Scientist: The starting design is a nanobody against a restriction endonuclease.

Target: MFNTLIATAGEHRRELIELREDIQNVERKLCWHHRRISILEGDTPTDQVRASIAAMTWQTFERHVADLLRRDGCTDVVVRQARTDRGIDITGRAADGRSVAVQCKNRTGRVSVPSAEIQKFAGAARAIGQVDIALSVATCNFSSEAQAIADLSGVITVNRDELEAWSAGARLKALR

Nanobody: EVQLVESGGGLVQAGGSLRLSCVASGILPRDALLAWYRQPPGNERDWVATIRLGRAYYADSVKGRFTVSRDNAKNTLYLQMNSLEPEDTATYYCWDIDNDIWGQGTLVTVSS

Structure prediction before any mutation:
Amino acid sequence: MFNTLIATAGEHRRELIELREDIQNVERKLCWHHRRISILEGDTPTDQVRASIAAMTWQTFERHVADLLRRDGCTDVVVRQARTDRGIDITGRAADGRSVAVQCKNRTGRVSVPSAEIQKFAGAARAIGQVDIALSVATCNFSSEAQAIADLSGVITVNRDELEAWSAGARLKALR
Amino acid sequence: EVQLVESGGGLVQAGGSLRLSCVASGILPRDALLAWYRQPPGNERDWVATIRLGRAYYADSVKGRFTVSRDNAKNTLYLQMNSLEPEDTATYYCWDIDNDIWGQGTLVTVSS
């Protein structure tokens, strides 16, 4: 009797832990879909693109993002050569005339973009005047703090998964 | 050009409270993007909090203990620090992000 109660309690504890993990996984998936819908237009498979992006050098990555901007109708797209611009890597103009500034973060694997990088970029974009669209595009995720700061400062983030979809043919709503 | 001056640092026992002030020499825009950072001895500057138009965000290490606020009439940014821990020992800086202007810092030492 007593040993059976202990075993049953152990089974319920494991089940509660697994349920909590399942709930967290569903919440992450829901957040991912919400962002996907809010940032991108179209549904595009990304399987072939992922390996190509992972192999890029930082110079190739900047050119790739510039090409995506041009594909989506941006003009006057310039990849900046000087790093004294406090993290503005690309400038351009959307099809409707809005000015665009872009930060490119080519990071490997396990590292998220921290909030300090978003704060620096936001300041730089505001200092050059009337930047209508500020994009931070990364080959990795943004930390939760970085995303909160992006929302506060009006910076639009494009994380690894969104970049892959954008590269595969989806369009950014911010540029439209 | 705007200058930022921090004050209110000092020695405090663990569990204590301090309020830091950052006074701007010129008028900051109502929508200014302002932050507090700290530099522990021998370490890099770490983000503490950022505020714009009354909305504030905090580093996980200070969330629930620190409160950033701004008094536009006094042209001053505040950091209320409660439940201080020895790990909070650092030089605290305010940052006008839009103009990339830092204050000179104020030292906070939290003793155990």

How does it sit?

Colleague: Mostly against target helices. Numbering each chain sequentially, the binder's Tyr37, Thr50, Trp95 and Ile97 surround the target's Gln119, while its Leu33, Thr50, Arg52 and Tyr57 meet target Leu152. Binder Asp31 and Asp98 form salt bridges with target Arg126, and Asp100 with target Arg86. All structures and binding changes here are predicted and scored by computer, without lab measurement.

Scientist: What does D100E do to that CDR3 salt bridge with Arg86?

Colleague: The mutant is predicted to bind far worse and has no reliable pose. Glutamate keeps the charge, so its extra length may be the problem.

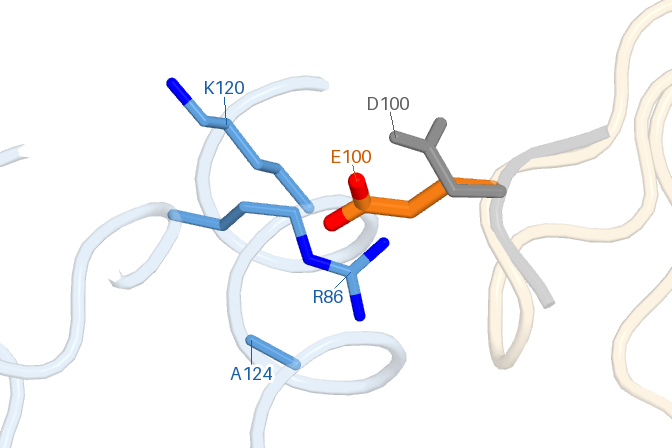
D100E overlaid on the starting pose near target Arg86 and Lys120, with the old side chain gray, the new one orange and target residues blue. Throughout, dashed lines are the polar contacts of just the one model drawn; the text counts only contacts that most of the models share.

Scientist: And A32Q, in CDR1, where alanine makes no consistent contact?

Colleague: It is superior by the score and becomes the baseline. Gln32 only grazes target Arg126, but binder Leu33 now reaches target Ser153, and binder Asp60 gains a backbone hydrogen bond with target Glu145. The benefit may be indirect, through better seating.

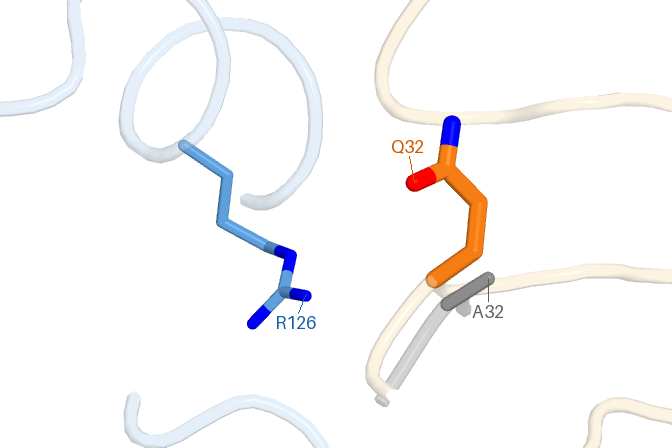
A32Q beside target Arg126.

Scientist: What about Q32S with D98T? Both old residues touch target Arg126, Asp98 through a salt bridge.

Colleague: Predicted binding is much worse, with no trustworthy placement. Losing the charge pair is a plausible cause, though the two substitutions aren't separated.

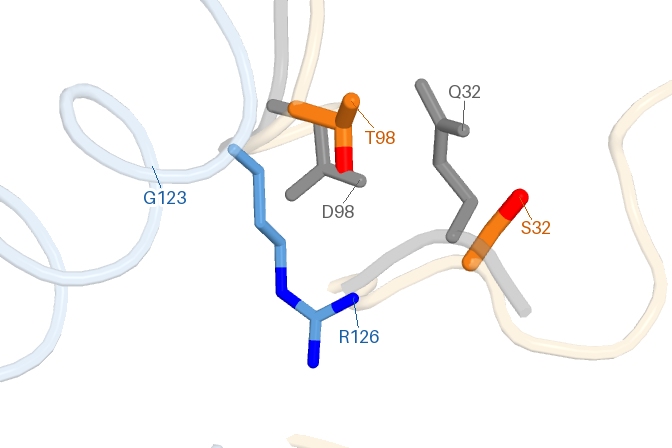
Q32S and D98T near target Gly123 and Arg126.

Scientist: Tyr57, in CDR2, lies against target Ala148 and Leu152. How does Y57F fare?

Colleague: It is inferior by the score. Phenylalanine keeps both contacts, so they don't explain the drop. Perhaps this position prefers a polar tip.

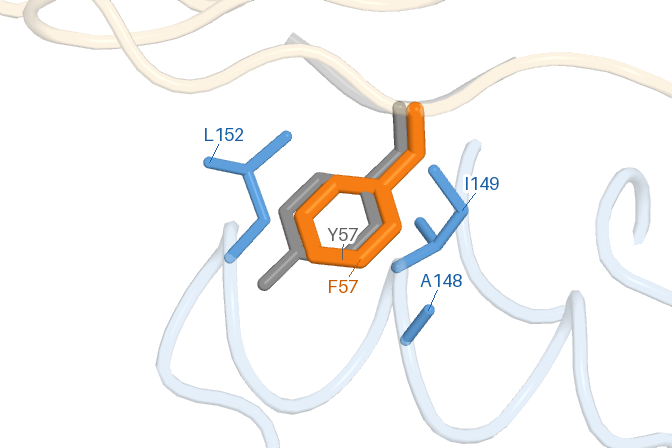
Y57F with target Ala148, Ile149 and Leu152.

Scientist: Take I97Y. Ile97 rests on target Gln119 and has a backbone hydrogen bond with Arg86.

Colleague: That mutant is predicted to bind far worse, and its position is uncertain. The larger ring probably crowds the target helix.

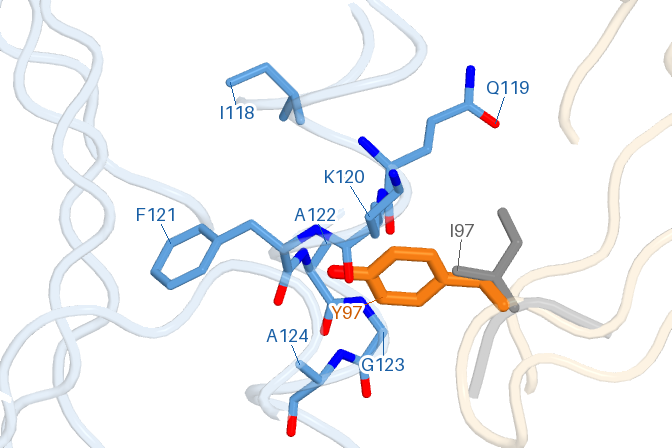
I97Y overlaid on the baseline pose near target Gln119, Lys120 and Gly123.

Scientist: Suppose Y57F, at the Ala148 and Leu152 contact, joins W95P, where tryptophan covers target Gln119 and Lys120.

Colleague: The pair is far inferior by the score, with no dependable pose. Y57F alone costs less, so proline likely adds the damage by removing a broad surface and constraining the backbone.

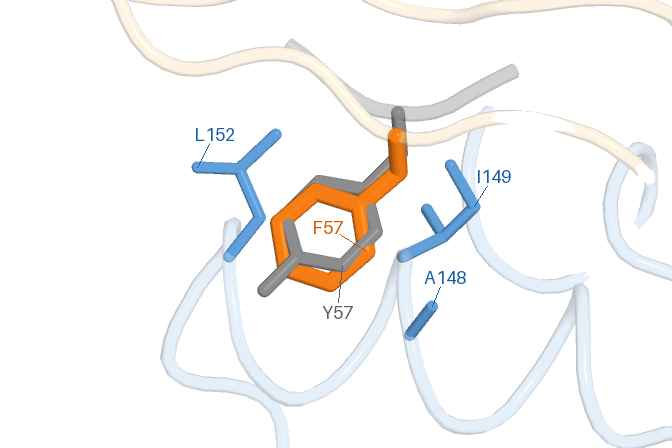
Y57F, from the double mutant, near target Ala148, Ile149 and Leu152.

Scientist: How about L33S with R55Y? Leu33 contacts target Arg126, Leu152 and Ser153, and Arg55 brushes Leu152.

Colleague: Together they are predicted to bind much worse, and no convincing complex emerges. Serine may be too small and polar to replace leucine, but the tyrosine could also contribute.

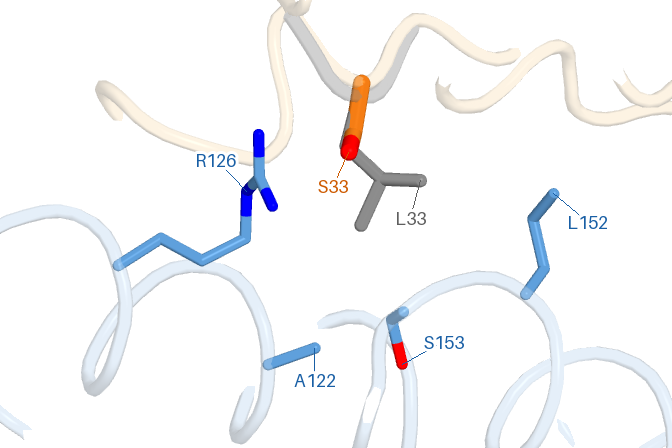
L33S overlaid on the baseline pose near target Arg126, Leu152 and Ser153.

Scientist: And L33A with D100N, changing that same leucine and the partner of target Arg86?

Colleague: This mutant is inferior by the score. The binder shifts, leaving Ala33 just touching target Leu152 and Asn100 skimming Arg126 instead of pairing with Arg86. Binder Ile97 gains target Ser153, but Asp31 loses its bonds to Arg126 and Thr50 leaves Ile149. Either substitution could loosen an anchor.

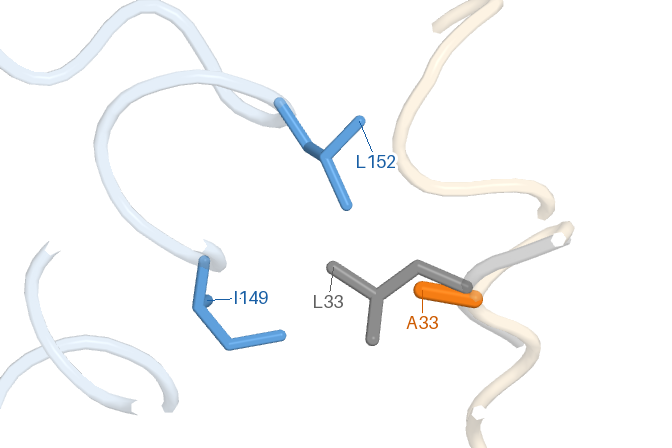
L33A near target Ile149 and Leu152, with the baseline binder overlaid on the new pose.

Scientist: What if L33M alone replaces that leucine and its contacts with Arg126, Leu152 and Ser153?

Colleague: It is predicted to bind worse. Methionine keeps only Ser153, and binder Thr50 loses target Leu152, although Trp47 and Tyr57 gain contacts. Leucine's branched shape seems to matter beyond being hydrophobic.

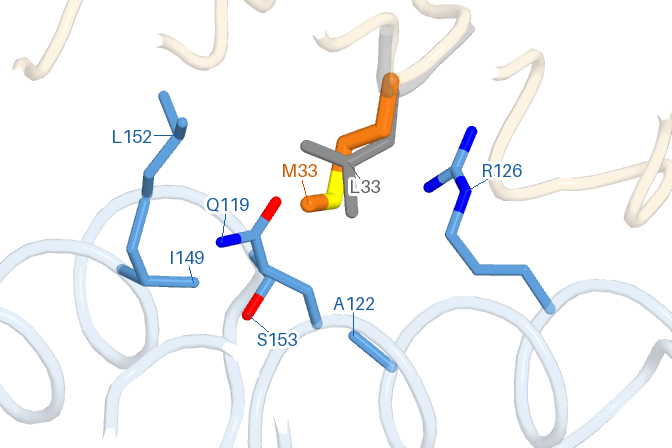
L33M among target Arg126, Leu152 and Ser153.

Scientist: Ile51, in CDR2, has only a glancing contact with target Leu152. What happens with I51L?

Colleague: By the score it is far inferior, and the pose becomes unreliable. So faint a contact can't explain that. Isoleucine may support the shape of CDR2.

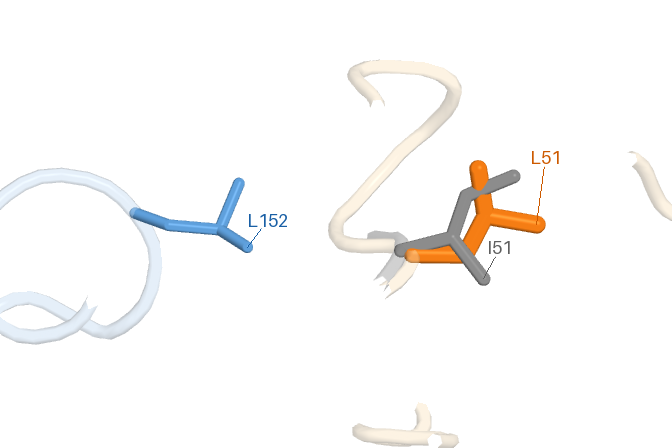
I51L overlaid on the baseline pose near target Leu152.

Scientist: Consider R55I with Y58H. Arg55 grazes target Leu152, and Tyr58 has no regular contact.

Colleague: This mutant is predicted to bind better, so both substitutions enter the baseline. Ile55 settles against Leu152, while His58 makes no steady contact. Hydrophobic packing is a reasonable explanation, but neither substitution is tested alone.

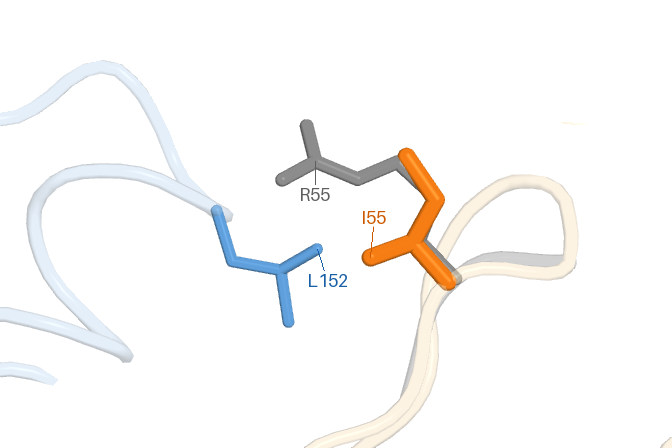
R55I beside target Leu152.

Scientist: What of D98N with D100N, at the salt bridges to target Arg126 and Arg86?

Colleague: Predicted binding is far worse, with no settled pose. Asparagine keeps roughly the size but drops the charge, suggesting that CDR3 needs at least one of these acids.

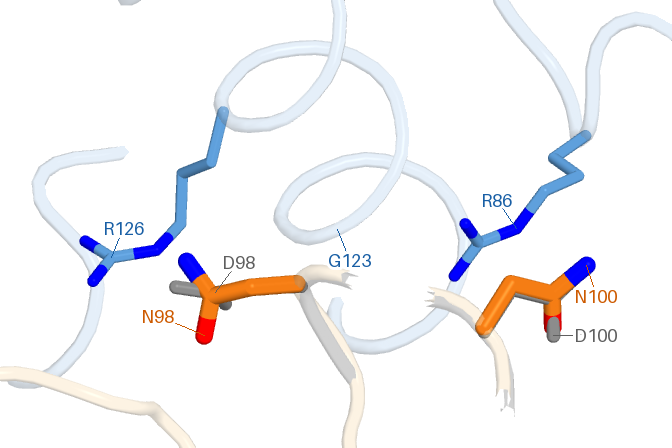
D98N and D100N overlaid on the baseline pose near target Arg86 and Arg126.

Scientist: Tyr57 now touches target Ala148, Ile149 and Leu152. How does Y57K compare?

Colleague: It is superior by the score and is carried forward. Lysine keeps Ala148 and Leu152 but loses Ile149, so contacts don't explain the gain. Like tyrosine, and unlike phenylalanine, it offers packing carbons with a polar end, which may suit this spot.

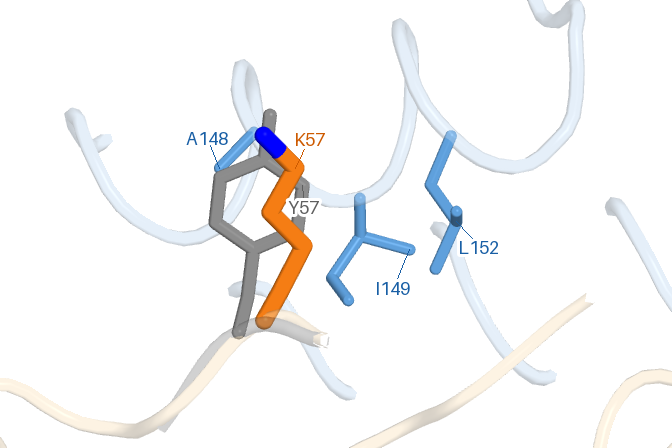
Y57K with target Ala148, Ile149 and Leu152.

Scientist: And A35N, where alanine lightly touches target Gln119?

Colleague: The mutant is predicted to bind much worse and cannot be placed with confidence. There may be too little room for asparagine.

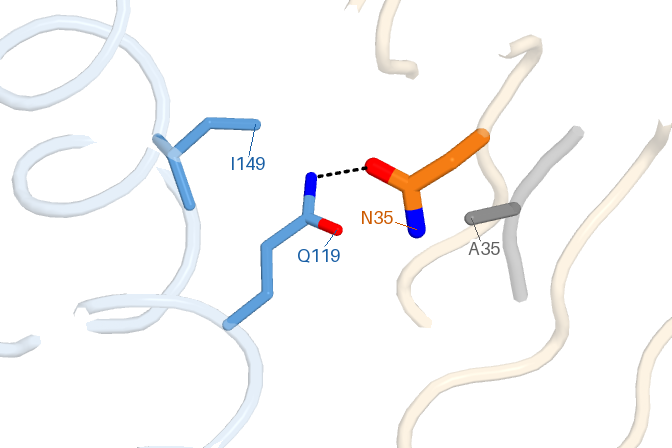
A35N near target Gln119 and Ile149.

Scientist: What about D31P with D100E? Asp31 has a salt bridge and a backbone hydrogen bond with target Arg126, while Asp100 now simply rests against Arg86.

Colleague: That pair is far inferior by the score, without a credible pose. Proline removes a charge partner for Arg126, but D100E alone already upsets the starting design, so proline's share is unclear.

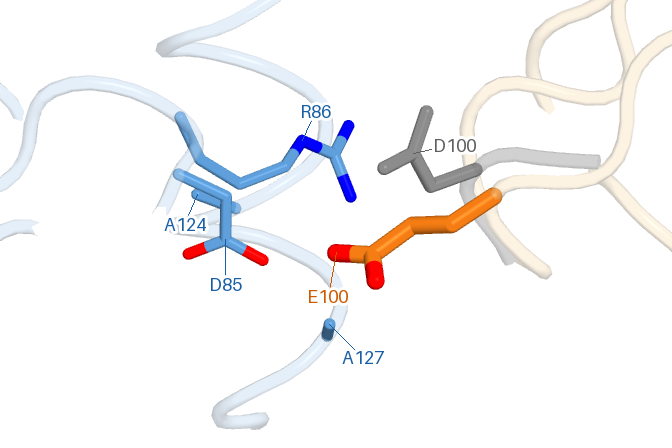
D100E overlaid on the baseline pose near target Asp85, Arg86 and Ala127.

Scientist: Which design comes out best overall?

Colleague: The one carrying A32Q, R55I, Y57K and Y58H. It is predicted to bind far better than the start, with a confidently modelled interface.

Its sequence: EVQLVESGGGLVQAGGSLRLSCVASGILPRDQLLAWYRQPPGNERDWVATIRLGIAKHADSVKGRFTVSRDNAKNTLYLQMNSLEPEDTATYYCWDIDNDIWGQGTLVTVSS

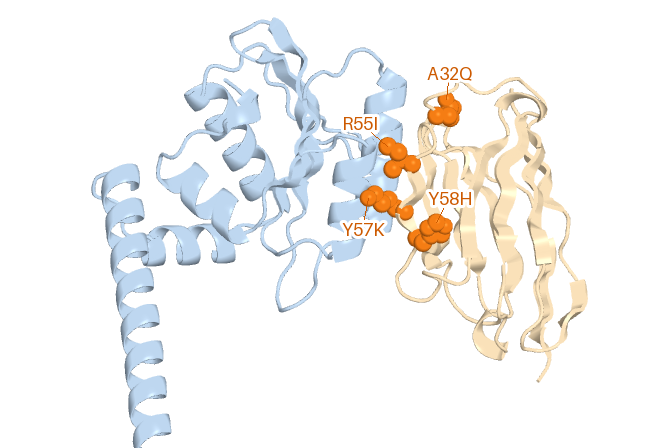
The final complex, with the target pale blue, the binder pale orange and side chains that differ from the start as orange spheres.

Scientist: So what does this target want from a binder?

Colleague: The predictions favor aspartates at binder positions 31 and 98 facing target Arg126, and at 100 beside Arg86. Around target Gln119 they favor keeping Tyr37 and Thr50 for hydrogen bonds, Trp47, Trp95 and Ile97 for packing, and a small Ala35. Near target Leu152 they favor branched hydrophobic residues, namely Leu33, Ile51 and probably Ile55, with a polar-tipped Lys57. Gln32 seems to help indirectly. They argue against neutralizing the CDR3 acids, lengthening Asp100, adding bulk at 35 or 97, and putting proline at 95. Even conservative substitutions at 33, 51 and 57 can cost predicted binding.